# Minibinder substitutions against a Flavobacterium thioredoxin

The target was a thiol-disulfide isomerase or thioredoxin from Flavobacterium, possibly a single domain of it.

Target sequence: MKKAILLLAITASLTSCKAQKKPIMTSETTVVKTNDILLGKHAKEALLNIPYSLWYKPNHENYKPNTTTITELKKYTEGVSVTLFMGTWCEDSQQQVPAFYKILEHLQFNNDAVTLIAMDKNKTTSEQFEKDLNITNVPTFIFHKNGKELYRIVERPMETLEKDMLKIVTGQPYKHAYEN

Starting binder sequence: RRRRRRRRRRRERRRLIRRLRSKMAMRDQTLDYAAELIQQLRNRSVDRGANGGPFGRSEYIQIVNALLEVLIYIIRLEIRMRRLRRRMRRFRRR

Predicted starting complex, target first:
């Protein structure tokens, strides 16, 4: 009974306005290419489109941030901004970037304070956003506080993303995966 | 030295498990997308039968090409999961 009523409401909506679910977003090209590489500066919403959503959605949904760490992190978000270099072709980026945005949601962090930059496989951008920043691996999360660079997470966290972030924003000593 | 090697091996094994679970979830997401594409193809076939509706042959071809790309992606995920399972077996035996 309840399912039959829902089906009737859905069909009535489809016939009445055609403002239904948008079609699959393959509109400007005849072929969805799963190996397409995102390049340049983008809003996070670019990762919600096919083909990036195929890894973004499940990896974002399934990441469970440590709640104790989130509670502490919330106390230290004032004045923090992040520049994020990533590659949509990179498995570490496919895992860590969705997890990062999941953490930001739990922090209620302003996404305007995040700069997302997608690089090619040579780790370059046409606008040279990486110039003088020594971007050697992706993903790289560069943390600033009040405009001053603190520390970076490079490729993978030493513990978890949220635990590494807490060390960085509280000013604790931090060395990323490529520092000895 | 032996303790450091054990910690490193445990950390690597956990990393491989997380990667495998991620690939499995990506496969499931991609299968859901494929099912959506198939449903859209079926819906367009019905529309054409009724009125020769606004859906053209090029739209059919676009959906079919999208399904082929999705199949290739699933095959690549399965290959990578097989490699991860092989690597994980080495940690169990040692």
């Amino acid at each position: 009974m309840k399912k039959a009523i829902l089906l009737l409401a859905i069909t009535a909506s489809l016939t009445s306005c055609k403002a239904q679910k948008k079609p699959i977003m393959t509109s400007e090209t005849t072929v969805v290419k799963t190996n397409d590489i995102l390049l340049g500066k983008h809003a996070k919403e670019a990762l919600l489109n096919i083909p990036y959503s195929l890894w973004y959605k499940p990896n974002h949904e399934n990441y469970k941030p440590n709640t104790t760490t989130i509670t502490e992190l919330k106390k230290y978000t004032e004045g923090v901004s992040v520049t994020l270099f990533m590659g949509t072709w990179c498995e570490d980026s496919q895992q860590q970037v969705p997890a990062f945005y999941k953490i930001l949601e739990h922090l209620q962090f302003n996404n305007d304070a995040v700069t997302l930059i997608a690089m090619d496989k040579n780790k370059t951008t046409s606008e040279q956003f990486e110039k003088d920043l020594n971007i050697t691996n992706v993903p790289t999360f560069i943390f600033h506080k009040n405009g001053k660079e603190l520390y970076r997470i490079v490729e993978r966290p030493m513990e978890t993303l949220e635990k590494d972030m807490l060390k960085i924003v509280t000013g604790q000593p931090y060395k990323h995966a490529y520092e000895n | 030295r032996r303790r450091r090697r054990r910690r490193r091996r445990r950390r690597e094994r956990r990393r491989l498990i997380r990667r495998l679970r991620s690939k499995m979830a990506m496969r499931d997401q991609t299968l859901d997308y494929a099912a959506e594409l198939i449903q859209q193809l079926r819906n367009r076939s019905v529309d054409r039968g009724a009125n020769g509706g606004p859906f053209g042959r090029s739209e059919y071809i676009q959906i079919v090409n999208a399904l082929l790309e999705v199949l290739i992606y699933i095959i690549r995920l399965e290959i990578r999961m097989r490699r991860l399972r092989r690597r994980m077996r080495r940690f169990r035996r040692r």

All structures and binding outcomes here were computed, and none was measured.

## Gln29Glu and Ala66Arg

Binder Gln29, in helix 1, packed against target Leu54 and Pro58, while Ala66, in helix 2, had no consistent contact. With Gln29Glu and Ala66Arg adopted, the binder was predicted to bind much more loosely than the baseline, the best design so far. No reliable complex emerged. A charge beside nonpolar residues may have been costly, but arginine's bulk could also have been responsible.

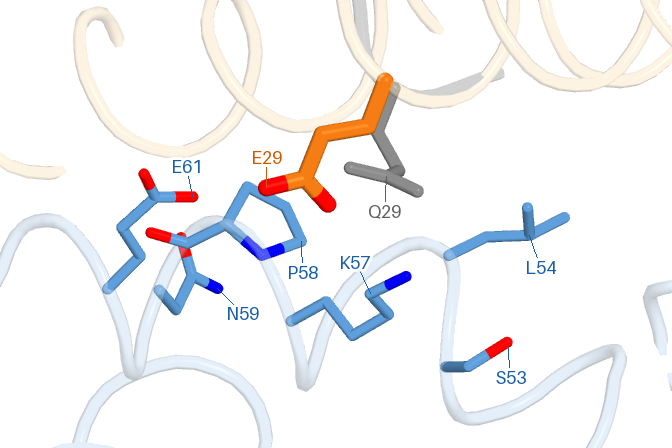
Gln29Glu on the earlier pose near target Leu54 and Pro58, with the old side chain gray, the new one orange and target residues blue. Here and below, any dashes link polar atoms that lie close in one sampled model; the text counts only contacts that most of the models share.

## Thr30Ile

Binder Thr30, in helix 1, only grazed target Leu54. In the computational screen, Thr30Ile was predicted to weaken binding sharply. The binder had no dependable placement, and so faint an original contact did not explain the loss.

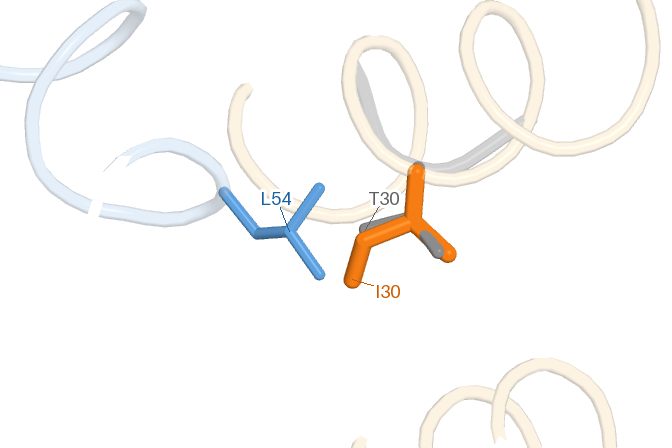
Thr30Ile on the earlier pose near target Leu54.

## Arg19Asn and Gln62Met

Binder Arg19, in helix 1, lightly touched target Glu91 and Gln95, and Gln62, in helix 2, brushed target Thr30. Once Arg19Asn and Gln62Met were made, the expected grip was far looser than the baseline's. Docking became uncertain. Losing a positive charge near glutamate was one plausible cause, though neither substitution was isolated.

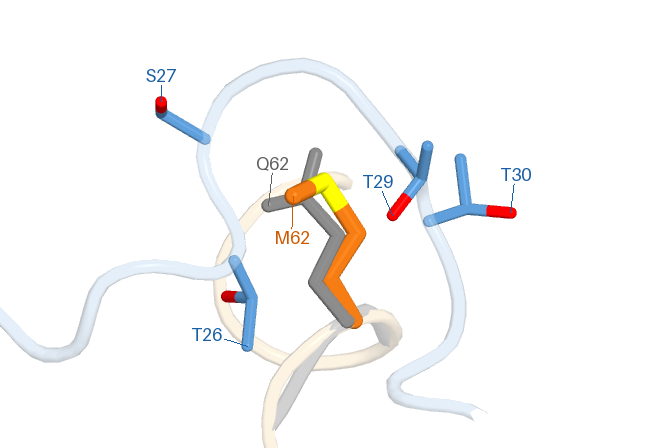
Gln62Met on the earlier pose near target Thr26, Ser27 and Thr30.

## Tyr33Thr

Binder Tyr33, in helix 1, rested against target Ile50 and Leu54. The Tyr33Thr variant was predicted to bind much more loosely. It found no convincing pose, probably because threonine was too short to cover this hydrophobic patch.

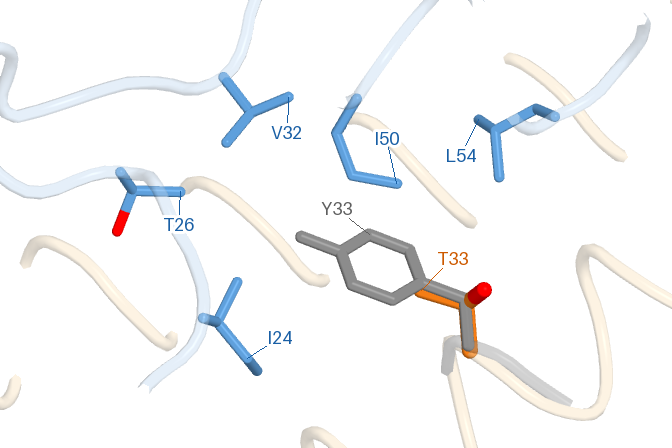
Tyr33Thr on the earlier pose near target Ile50 and Leu54.

## Leu37Ile

Binder Leu37, in helix 1, had no lasting contact with the target. The screen predicted that Leu37Ile would greatly weaken binding. No trustworthy complex formed. The contacts offered no explanation, although leucine might have supported the binder's own fold.

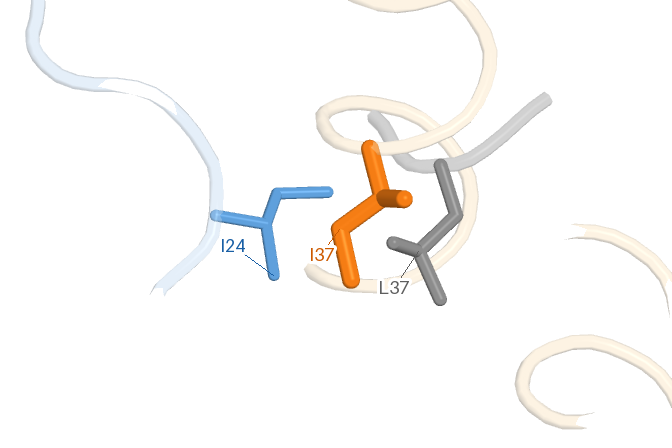
Leu37Ile on the earlier pose near target Ile24.

## Arg19Glu and Met26Lys

Binder Arg19 lay at the edge of target Glu91 and Gln95, and Met26, also in helix 1, packed against target Trp55. With Arg19Glu and Met26Lys, the binder was expected to grip far more loosely. Its position was unresolved. Either repulsion from target Glu91 or a charge at the tryptophan contact could have been responsible.

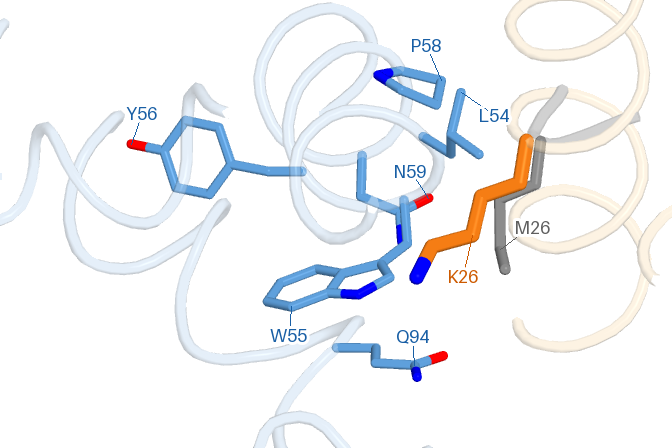
Met26Lys on the earlier pose near target Leu54, Trp55 and Pro58.

## Tyr73Gln

Binder Tyr73, in helix 2, leaned on target Leu54. Once Tyr73Gln was adopted, predicted binding was much looser. The model gave no firm pose, perhaps because flexible, polar glutamine replaced the ring's packing surface poorly.

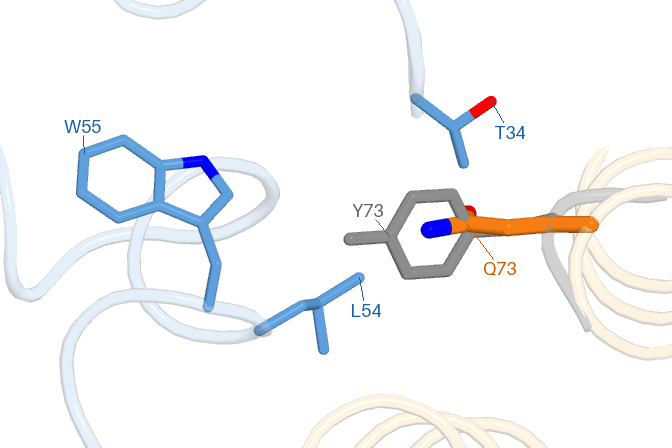
Tyr73Gln near target Thr34, Leu54 and Trp55.

## Tyr73Phe

Tyr73Phe kept the binder ring that met target Leu54 and removed only its hydroxyl. In the screen, it was predicted to weaken binding severely. Docking was again unreliable. A ring alone was apparently insufficient, but the baseline showed no hydrogen bond to the target that would explain a need for the hydroxyl.

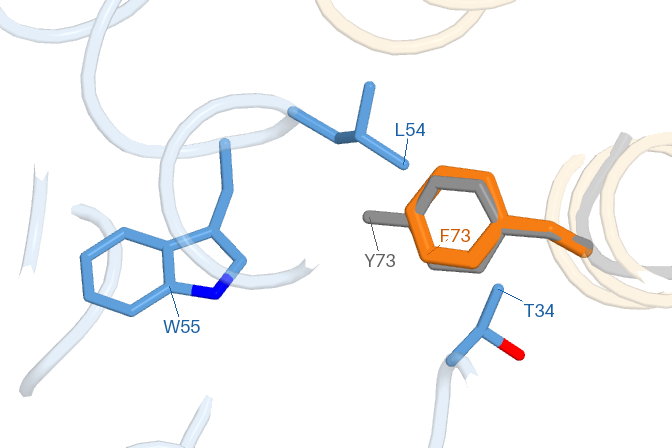
Tyr73Phe on the earlier pose near target Thr34, Leu54 and Trp55.

## Ile72Asp

Binder Ile72, in helix 2, made no regular contact with the target. Once Ile72Asp was made, the binder was expected to grip more tightly, and this variant became the baseline. Asp72 also stayed off the target, but the pose shifted. Binder Tyr33 gained packing against target Val32, and binder Arg76 formed a hydrogen bond to target Thr34. The benefit therefore seemed indirect, arising from how the helices sat.

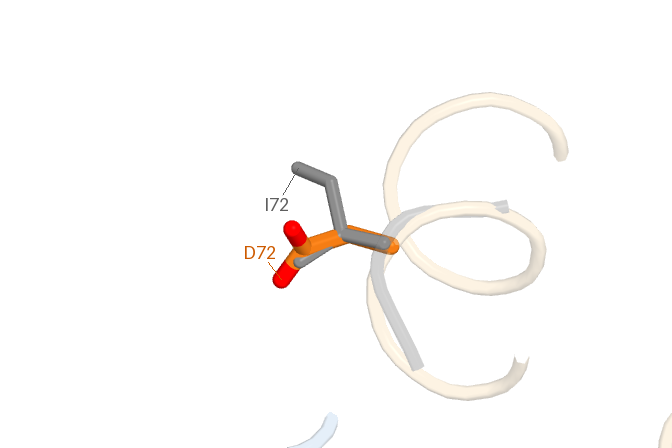
Ile72Asp with the old binder laid onto the new pose and no target residue close enough to draw.

## Arg19Ala and Ala25Val

In the new baseline, binder Arg19 formed a salt bridge with target Asp92, while Ala25, in helix 1, skimmed target Pro58 and Asn62. The variant with Arg19Ala and Ala25Val was predicted to bind far more loosely. It lacked a credible pose. Alanine could not form the salt bridge, and valine may have added crowding.

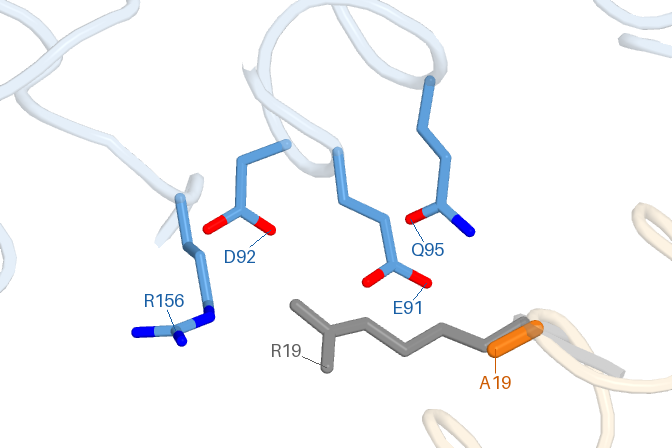
Arg19Ala on the earlier pose near target Glu91, Asp92 and Gln95.

## Tyr33Phe and Glu69Ala

Binder Tyr33 covered target Val32, Ile50 and Leu54, and Glu69, in helix 2, also lay against Val32. The screen predicted weaker binding for Tyr33Phe with Glu69Ala. In a different pose, Phe33 kept Ile50 and Leu54 but lost Val32, while Ala69 only grazed those three and target Pro51. Thinner packing on Val32 may have mattered, but the two effects could not be separated.

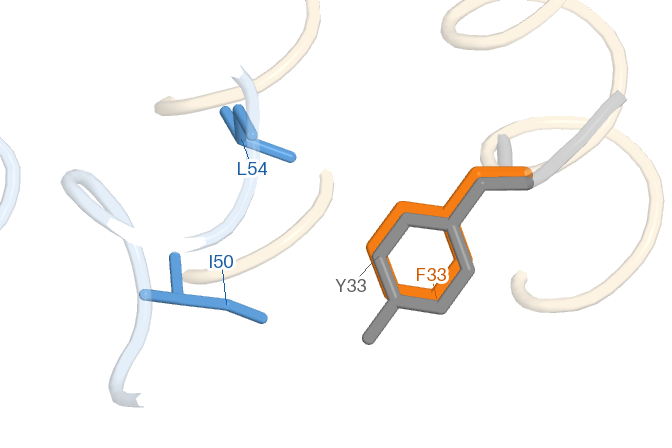
Tyr33Phe near target Ile50 and Leu54, with the old binder on the new pose.

## Arg19Lys

Arg19Lys preserved the positive charge with which binder Arg19 paired with target Asp92. Once it was made, the expected grip was much looser than the baseline's. The pose shifted, and Lys19 held no consistent target contact. This single substitution suggested that arginine's reach and broad hydrogen-bonding group mattered beyond its charge.

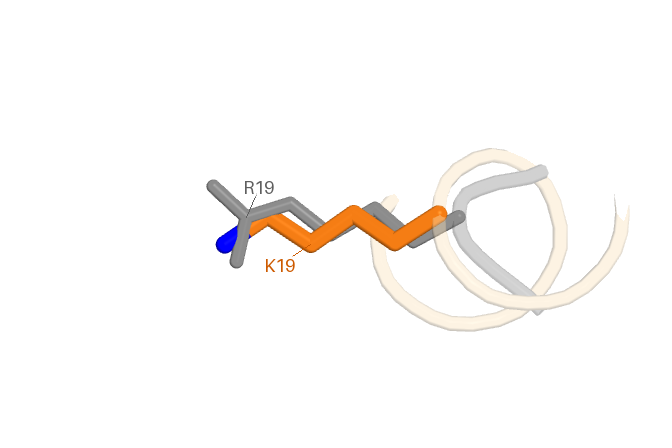
Arg19Lys with the old binder on the new pose and no target residue within drawing range.

## Arg15Tyr and Met26Thr

Binder Arg15, in helix 1, formed a salt bridge with target Asp92 and pressed against the like-charged target Arg156. Binder Met26 packed against target Trp55. With Arg15Tyr and Met26Thr adopted, predicted binding was far looser. No reliable complex emerged. The pair removed a salt bridge and put a polar group at a nonpolar contact, leaving the cause ambiguous.

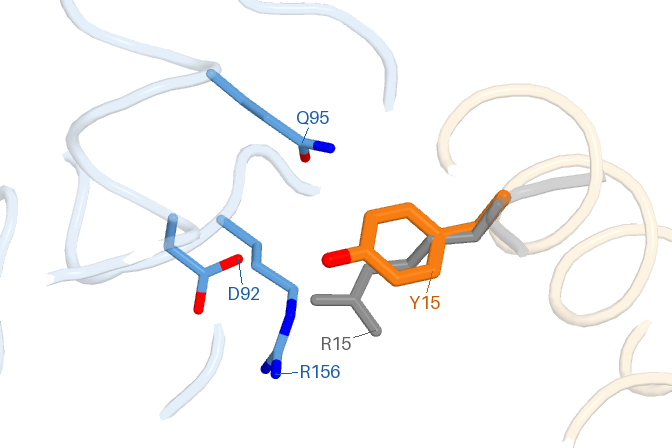
Arg15Tyr on the earlier pose near target Asp92, Gln95 and Arg156.

## Arg19Tyr and Leu37Ala

Binder Arg19 was paired with target Asp92, whereas Leu37 had no persistent target contact. In the screen, Arg19Tyr with Leu37Ala was predicted to weaken binding greatly. The binder could not be placed with confidence. Losing the salt bridge was a likely contributor, but both positions had already proved sensitive when changed alone.

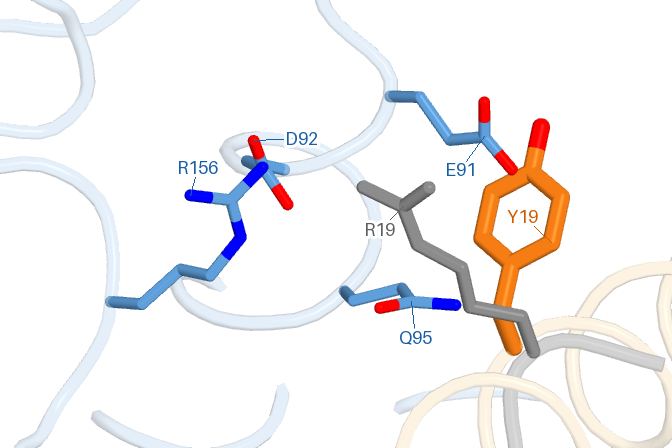
Arg19Tyr on the earlier pose near target Glu91, Asp92 and Gln95.

## Ser22Ala and Met26Ala

In helix 1, binder Ser22 hydrogen-bonded to target Asn59, and Met26 lay against target Trp55. Once Ser22Ala and Met26Ala were made, the binder was expected to grip more loosely. In the shifted pose, Ala22 packed against target Gln95, Ala26 still met Trp55, and binder Ala25 settled on target Pro58. These small contacts apparently did not offset the lost hydrogen bond, the reduced bulk at position 26, or both.

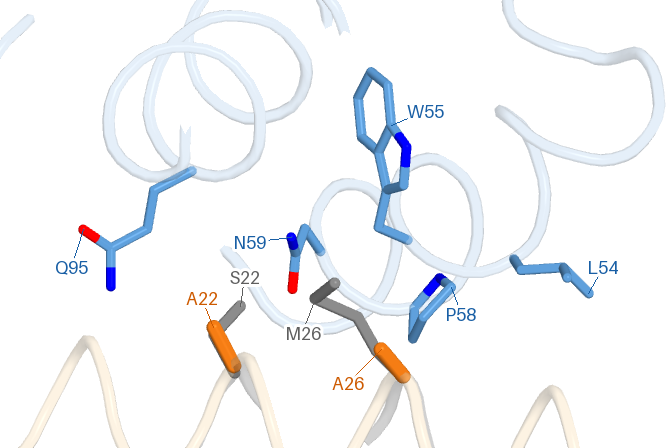
Met26Ala and Ser22Ala near target Trp55, Asn59 and Gln95, with the old binder on the new pose.

## Tyr73Trp

Binder Tyr73 now packed against both Thr34 and Leu54 of the target. The Tyr73Trp variant was predicted to bind more loosely. Trp73 kept Thr34 but lost Leu54 as the pose moved. Binder Glu69 gained a hydrogen bond to Thr34, while binder Ala66 came off target Val32. The larger ring seemed to fit less well between the two target residues.

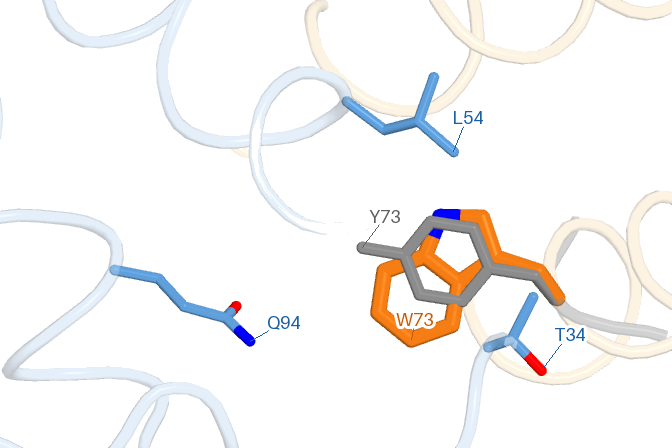
Tyr73Trp near target Thr34 and Leu54, with the old binder on the new pose.

## Met26Val

Binder Met26 presented a long, flexible side chain to target Trp55. In the screen, Met26Val was predicted to strengthen binding, and it joined Ile72Asp in the baseline. Val26 retained the Trp55 contact in a shifted pose. A compact hydrophobic group may have fitted more snugly. This agreed with the losses seen for charged lysine, polar threonine and tiny alanine, although each of those came with a second substitution.

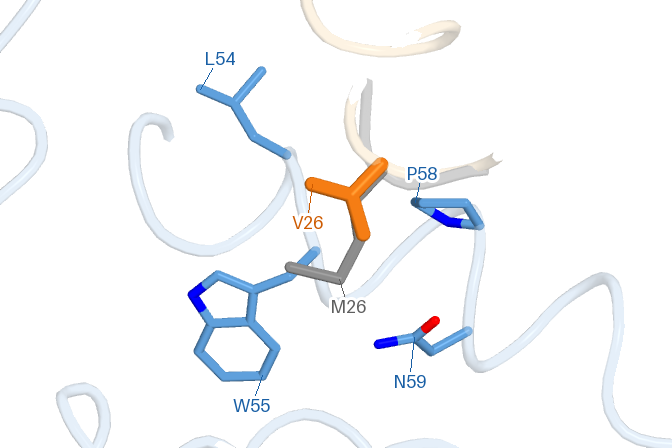
Met26Val near target Leu54, Trp55 and Pro58, with the old binder on the new pose.

## Arg15Tyr and Arg57Tyr

In this baseline, binder Arg15 only brushed target Pro157, and Arg57, in helix 2, had no stable contact. With Arg15Tyr and Arg57Tyr, the binder was expected to grip more tightly, and both were kept. The pose shifted, and Tyr15 hydrogen-bonded to target Asp92 and packed against target Arg156. Tyr57 stayed off the target.

A neutral ring could plausibly lie against arginine without repulsion, though an indirect contribution from Tyr57 remained possible. The earlier loss with Arg15Tyr may have reflected its partner Met26Thr, or the salt bridge that Arg15 made in that baseline.

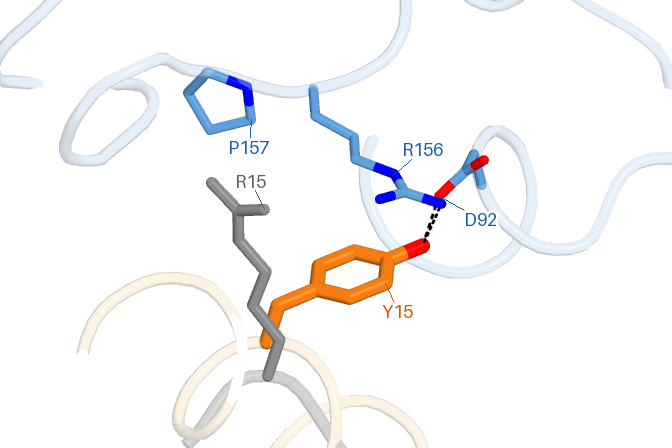
Arg15Tyr near target Asp92, Arg156 and Pro157.

## The resulting design

The best design carried Arg15Tyr, Met26Val, Arg57Tyr and Ile72Asp. It was predicted to bind far more tightly than the starting binder, with a confidently modelled interface.

Final binder sequence: RRRRRRRRRRRERRYLIRRLRSKMAVRDQTLDYAAELIQQLRNRSVDRGANGGPFGYSEYIQIVNALLEVLDYIIRLEIRMRRLRRRMRRFRRR

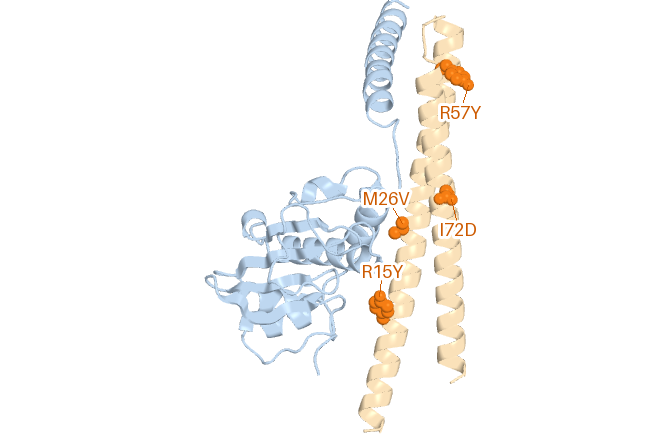
The whole final complex, with the target pale blue, the binder pale orange and side chains that differ from the start as orange spheres.

## What the target wanted from a binder

At the target's acidic site, the predictions favored arginine at binder position 19. It finally formed salt bridges with target Glu91 and Asp92 and a hydrogen bond to Gln95, despite lying near target Arg156. Every variant replacing it fared far worse, even with lysine. Binder Lys23 and Arg80 also paired with Glu91, Tyr15 linked Asp92 and Arg156, and Arg11 packed against target Met158.

On the nonpolar surface, the predictions favored valine at binder position 26 against target Trp55, tyrosine at 33 across target Val32, Ile50 and Leu54, and tyrosine at 73 against target Thr34 and Leu54. Binder Gln29 covered target Leu54 and Pro58, while binder Ile63 and Ala66 met target Thr30 and Val32, respectively. Hydrogen bonds ran from binder Ser22 to target Asn59, from binder Gln62 to target Thr30, and from binder Glu69 and Arg76 to target Thr34.

The predictions argued against shrinking binder Tyr33, replacing Tyr73 even with another aromatic residue and, less directly, placing polar or charged groups at position 26. Positions with little or no target contact also mattered: the models favored keeping binder Thr30 and Leu37, and preferred aspartate to isoleucine at 72.